We began with a 74-residue minibinder that rested its first and third helices against an archaeal arginine decarboxylase. Every structure and every binding outcome here came from a computer model; nothing was measured at the bench.

The target read: MTASCCMLAPHSYVLLSTDADSDTPLNAFDEALRARGVANFNFIGVSSILPRYCRQAPLSEVRDIQEGSFMYCVMSRIESDTPGATISSAIACATTTSTVGCVAEFNGHCSGTEAEREAIRRARAMVASRDAEVESIEVTSATHVVKQCGCSVSLCLLLY

The starting binder read: QSEEEVRRANKLLMEFGAELFALFQRGEATDEAIAATMARNLEEAKRRFPDIPPEAFQQGQRQHVGAFREHFAQ

Computed backbone of the complex, before any changes:
Amino acid sequence: MTASCCMLAPHSYVLLSTDADSDTPLNAFDEALRARGVANFNFIGVSSILPRYCRQAPLSEVRDIQEGSFMYCVMSRIESDTPGATISSAIACATTTSTVGCVAEFNGHCSGTEAEREAIRRARAMVASRDAEVESIEVTSATHVVKQCGCSVSLCLLLY
Amino acid sequence: QSEEEVRRANKLLMEFGAELFALFQRGEATDEAIAATMARNLEEAKRRFPDIPPEAFQQGQRQHVGAFREHFAQ
């Protein structure tokens, strides 16, 4: 029996959340990403499963990735042009005691606490569907009160 | 296959991903161009990682192409 080499599996993930306001929804999104130094990547959405031993890493580990190229991620993004609206995004990463980890996202017109709670609930449901137990949950969120055009975005960046 | 070797192989596979992504960015991602790029990359992988089955790299490259096709179809 040949041992399988698991290629293209992330060894770690980076969680970040950010928000901004600007004169258009697109500019708010760009500004939010620029504030965290991640605006110059092409984000490619992937399914929300982590290899079992994939662990959180700091944003500084993104330094070797070529700008203008692609980056695999899970993204939660919401924009609004309604002044006074409260918008939130969240991502929860659940590791398990026995199998893959699960990543869930949520966004809506709600508080950050509400967004985190729903992202966590979804991640726990994904783990339960696999008959596994949660080992730990890491969560991030951003909440924005719109002034002109607002954006809230949360990211789980996958590192290889 | 050690953890360090697998990690280095994954970094090479991500470099292959960047090359394949660039084909899509330039509007040059024909089936022929993709296949040629994948074949050249596979030969490099075989030279640098003789102990890793070549199909592991090829599966990774197919995953890149699938994701990029979906992304650029939007």

From helix 1, binder M14 and F21 covered a largely hydrophobic patch made of the target's strand residues N42, I44, F70 and Y72 and its terminal Y160. From helix 3, binder H64, A67, F68 and H71 met the same strands. Alongside, binder A9, L13, A56, F57 and Q63 gathered around the target's loop residues M7 and L8. Each mutant was compared with its parent, the best design up to that point.

With A56W in helix 3, the complex was predicted to be less stable. The alanine had sat against target M7. Tryptophan instead reached target C6 and hydrogen-bonded to the backbone of C5, while binder A9 also lost M7. The new contacts apparently did not repay the loss of that snug fit.

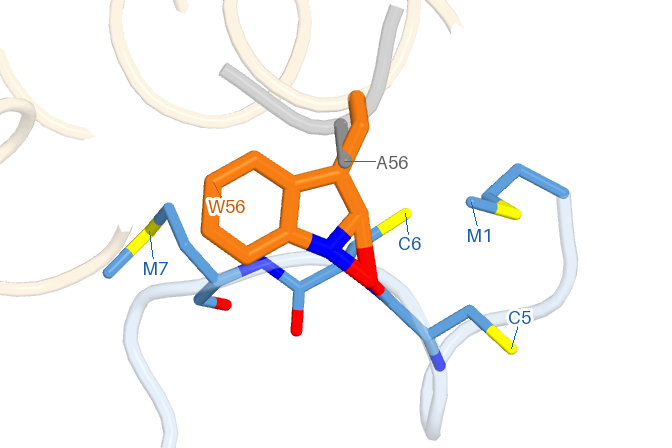
A56W beside target C5, C6 and M7, with the old side chain gray, the new one orange and the target's residues blue. Here and below, any dashes link polar atoms that lie close in one sampled model; the text counts only contacts that most of the models share.

The mutant combining N10D, L13F and H71N was expected to lose much affinity. In helix 1, position 10 still only grazed the target, and phenylalanine at 13 kept target M7 but exchanged L8 for Y160. Asparagine at 71 stayed on target I44. Binder A9, A56 and H64 all lost contacts with the M7–L8 loop, suggesting a disturbed fit there, though no single mutation could be blamed.

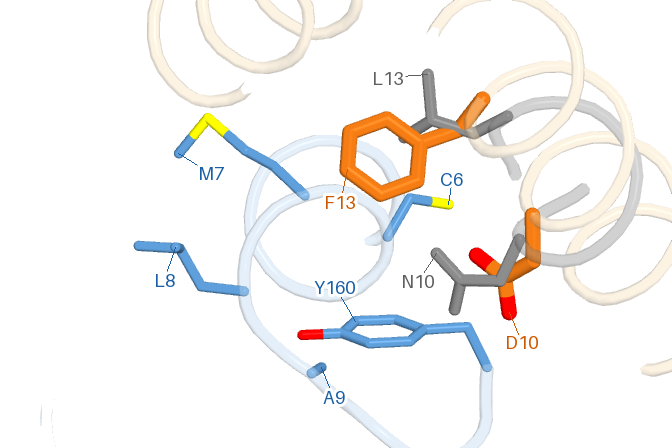
L13F and N10D near target C6, M7, L8, A9 and Y160.

As a result of K11R in helix 1, predicted affinity hardly moved. Lysine had merely brushed target Y160, and arginine made no lasting contact, so little seemed to be at stake. We kept the parent.

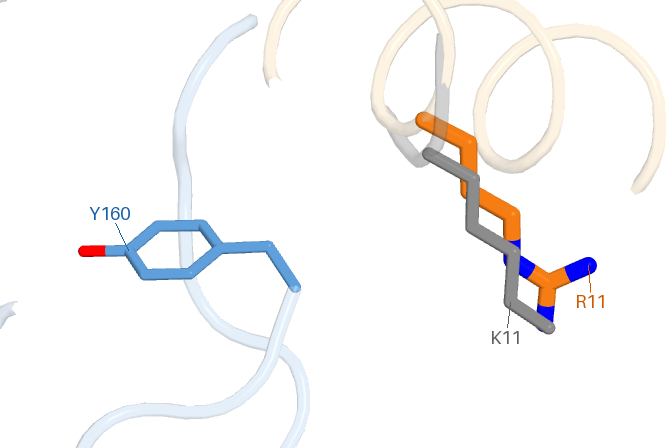
K11R near target Y160.

Next came F68Y in helix 3, probably far looser than the parent. Phenylalanine had lain across target I44, F70 and Y72. Tyrosine hydrogen-bonded to Y72 but left the other two, and binder H64 lost F70 as well. The hydroxyl seemed to pull the ring away from a spot better suited to plain hydrocarbon.

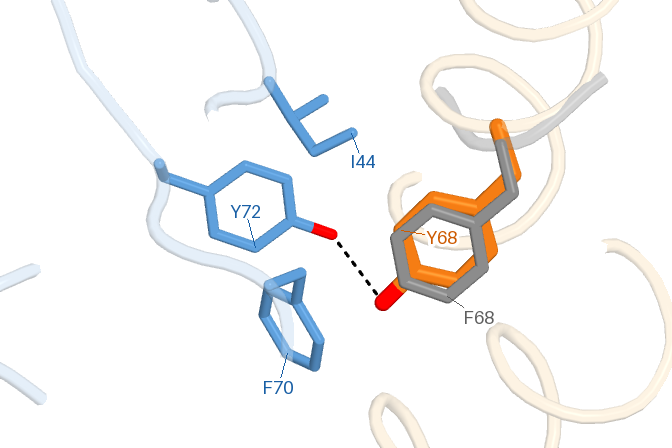
F68Y with target I44, F70 and Y72.

Together, F21A, Q63I and A67G rendered the binder much weaker in the prediction. The original residues had touched, respectively, target N42, I44 and F70; L8; and Y72. The mutant could not be placed reliably, so we had no new contacts to read. Removing a large ring and putting flexible glycine in a helix were both plausible costs, but neither was tested alone.

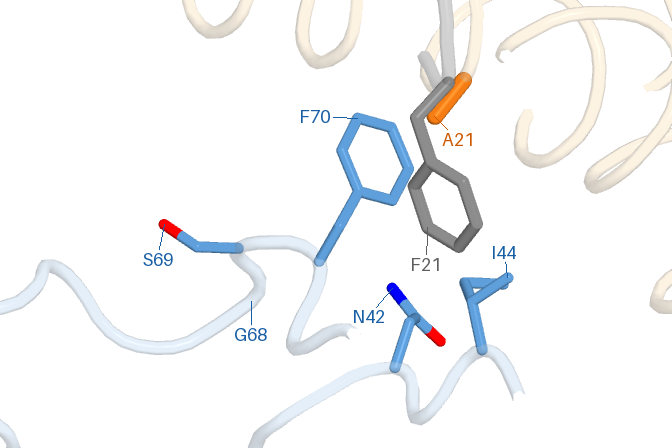
F21A with target N42, I44 and F70.

For H64F, the computed affinity was sharply down. Phenylalanine touched target L8, F70 and Y72 just as histidine had, but it could not make histidine's hydrogen bond to Y72. That pointed to a polar partnership that mattered amid the hydrophobic contacts.

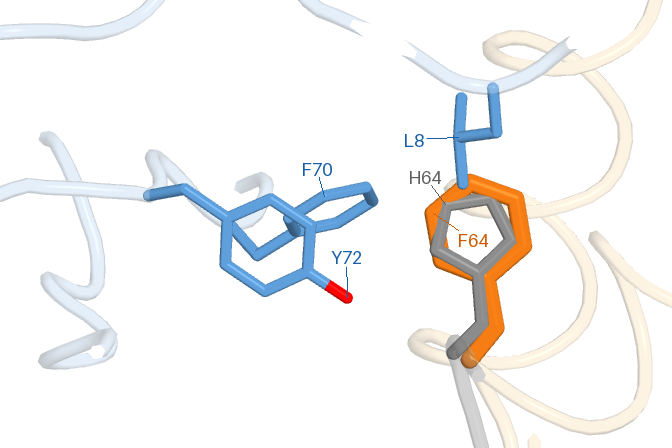
H64F among target L8, F70 and Y72.

Once the binder acquired M14A, the modelled complex was far less stable. From helix 1, methionine had stretched to target F70, Y72 and Y160. Alanine scarcely reached F70 and Y160, presumably leaving a gap among the rings.

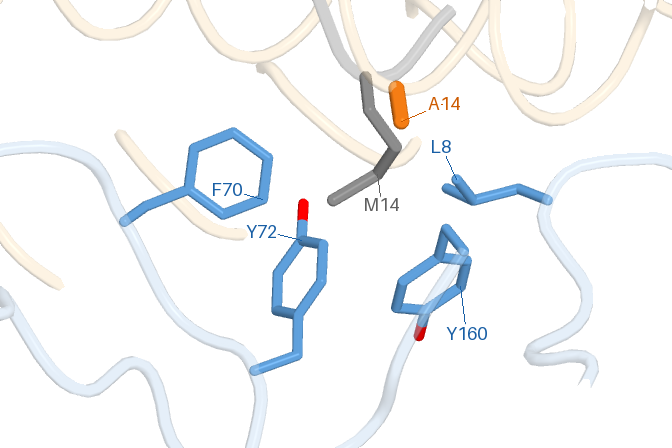
M14A facing target F70, Y72 and Y160.

The M14T mutant was likewise predicted to lose a great deal of affinity. Threonine, short and partly polar, only skimmed target F70 and Y160 and missed Y72. It evidently could not replace methionine's long, greasy side chain.

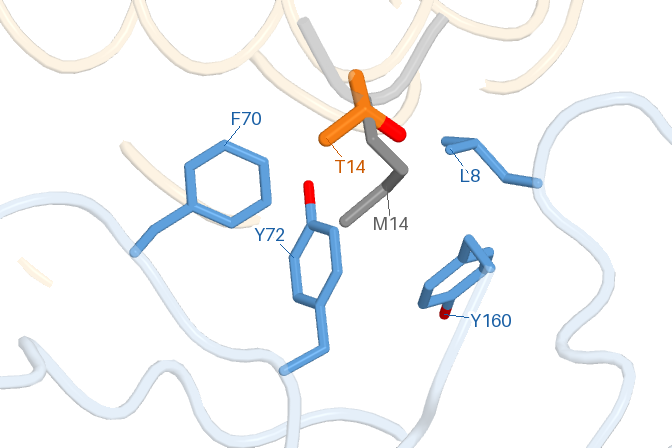
M14T facing target F70, Y72 and Y160.

With M14Q, A22Q and H71Y together, predicted affinity fell. Glutamine at 14 kept only target Y160, while glutamine at 22, where alanine had made no regular contact, brushed Q66. Tyrosine at 71 retained target I44 and added packing and a hydrogen bond with N42. Those gains may have softened the loss at 14, but we could not separate the effects.

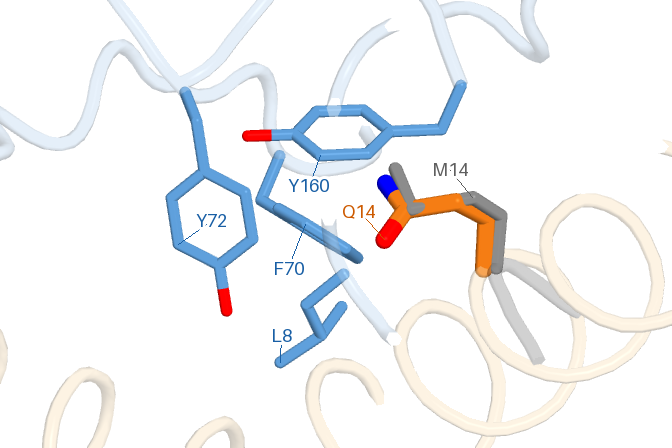
M14Q facing target F70, Y72 and Y160.

Then came V6F, M14F and A18Y, all in helix 1, and probably tighter than the parent. Phenylalanine at 6 reached target M7, which valine had not held. Phenylalanine at 14 kept methionine's partners and added target L8. Where alanine at 18 had only grazed target S69 and F70, tyrosine lay against both and against Q66, hydrogen-bonding to the Q66 backbone.

Elsewhere, binder N10 gained target L8 and a hydrogen bond to the backbone of target A9, while binder A9 lost M7. Larger rings seemed to fill unused space, though this mutant alone could not assign the credit. All three mutations were carried into the new parent.

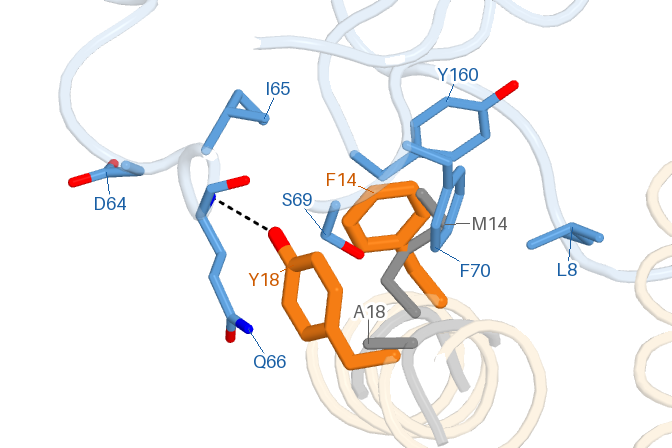
M14F and A18Y with target L8, Q66, S69, F70 and Y160.

F14Y rendered the binder more potent in the prediction. The ring stayed against target F70, Y72 and Y160, traded L8 for I65, and gained a hydrogen bond to the F70 backbone. Unlike the hydroxyl at binder position 68, this one apparently found a partner without sacrificing the core packing. This mutant became the parent.

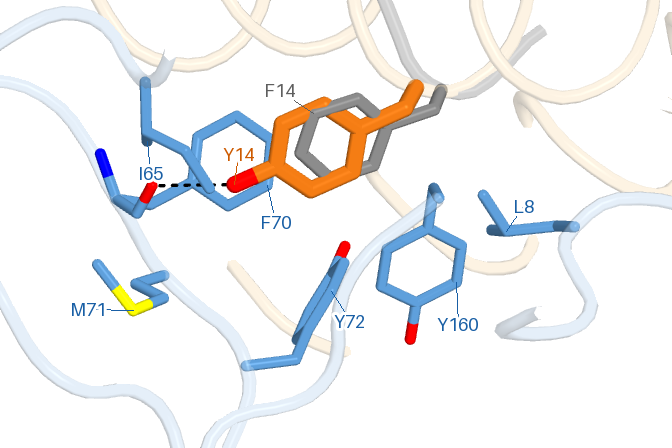
F14Y with target L8, I65, F70, Y72 and Y160.

For Y18A, the computed affinity dropped steeply. Alanine lost target Q66, hydrogen bond included, and hardly touched S69 or F70; binder F21 also slipped off S69. Because this reversion stood alone, it showed that the parent's predicted binding relied on Y18, probably for its reach to the target's loop.

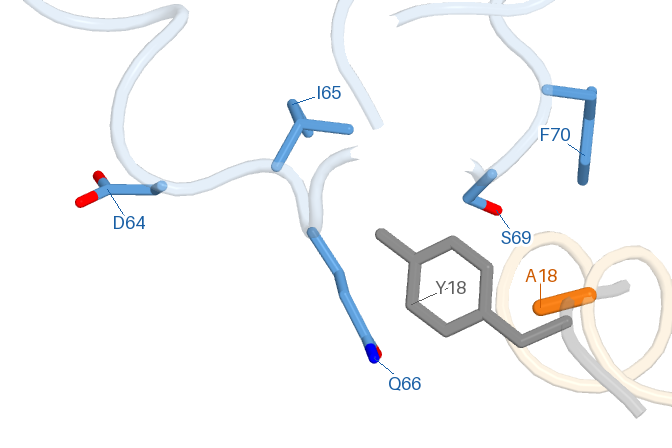
Y18A beside target Q66, S69 and F70.

Given F6L, Y18N and H71M, the complex was expected to be much less stable. Leucine at 6 gave up a faint contact with target C6 and M7. Asparagine at 18 hydrogen-bonded to target S69 but lost the ring's packing and its bond to Q66. Methionine at 71 kept target I44 and added N42. Meanwhile, binder K11, F21 and F68 lost target Y160, I44 and Y72, respectively. Given the alanine result, position 18 was the likeliest cause, though it was not isolated here.

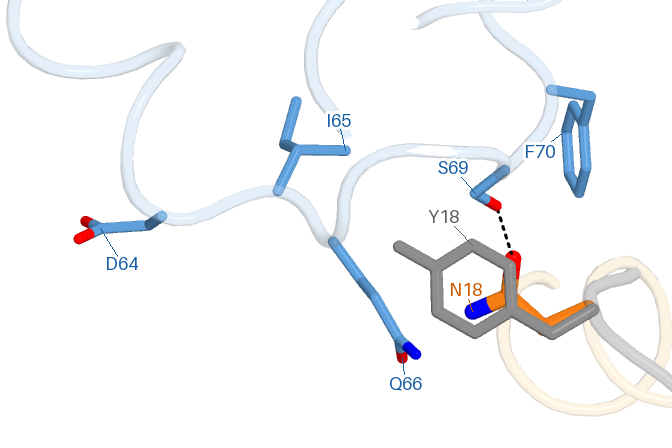
Y18N beside target Q66, S69 and F70.

The Y14Q mutant was predicted to suffer a large loss of affinity. Glutamine kept target F70 and Y160, but not I65, Y72 or the backbone hydrogen bond. Binder F6 gained target C6, but binder K11 lost Y160 and Y18 let go of Q66. A flexible amide seemed a poor substitute for a ring that both filled this site and steadied its neighbors.

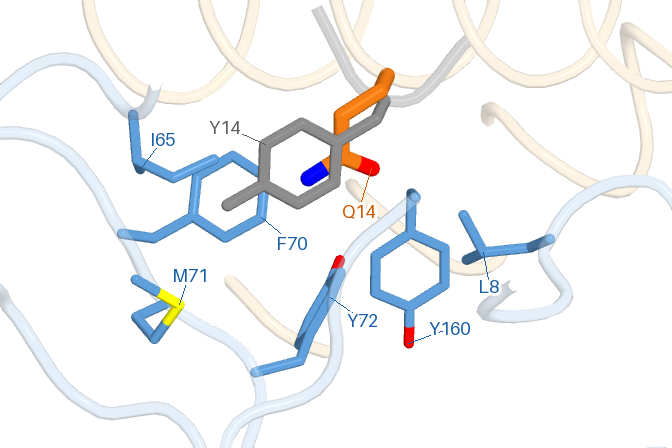
Y14Q with target I65, F70, Y72 and Y160.

As a result of F6A, modelled affinity was essentially neither gained nor lost. In this parent, phenylalanine only brushed target C6 and M7, and alanine just grazed M1. The ring therefore appeared dispensable, although the parent was retained.

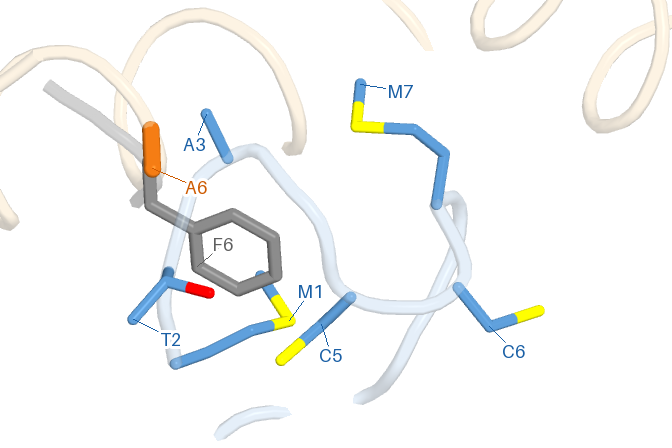
F6A near target M1, C6 and M7.

Then came F6M, probably indistinguishable from the parent. Methionine swapped the light touch on target C6 and M7 for an equally light one on A3, again suggesting a tolerant position at the rim. The parent stayed.

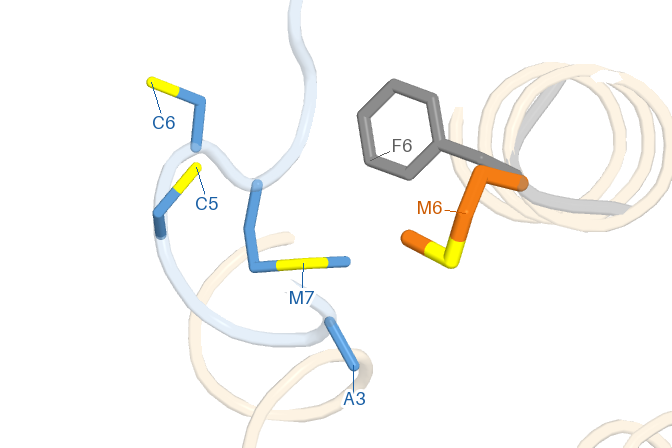
F6M near target A3, C6 and M7.

The best design overall was thus the F14Y mutant, which differed from the start by V6F, M14Y and A18Y. It had a confidently modelled interface and was predicted to bind better than the starting design.

Its sequence read: QSEEEFRRANKLLYEFGYELFALFQRGEATDEAIAATMARNLEEAKRRFPDIPPEAFQQGQRQHVGAFREHFAQ

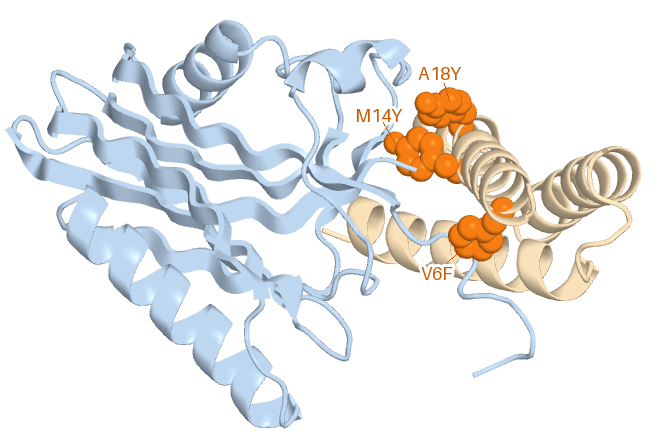
The whole final complex, with the target pale blue, the binder pale orange and the side chains that differ from the start as orange spheres.

So what did this target want? The predictions favored broad, mostly aromatic coverage of its F70, Y72 and I44, secured by well-placed hydrogen bonds. At binder position 14 they favored a large hydrophobic side chain, best of all a tyrosine bonding to the target's F70 backbone. At 18 they favored a tyrosine reaching the target's Q66 backbone. In helix 3, they preferred histidine at 64, bonded to target Y72, phenylalanine at 68, and a small alanine at 56 against target M7. Binder L13 and F21 also supported the interface, though neither was changed alone. Binder position 6 was forgiving, and 11 tolerated arginine in the starting design.

The predictions disfavored alanine, threonine or glutamine at binder position 14, loss of the ring at 18, phenylalanine at 64, a hydroxyl at 68 and tryptophan at 56. Throughout, a new hydrogen bond went with better predicted binding only when the main packing around it survived.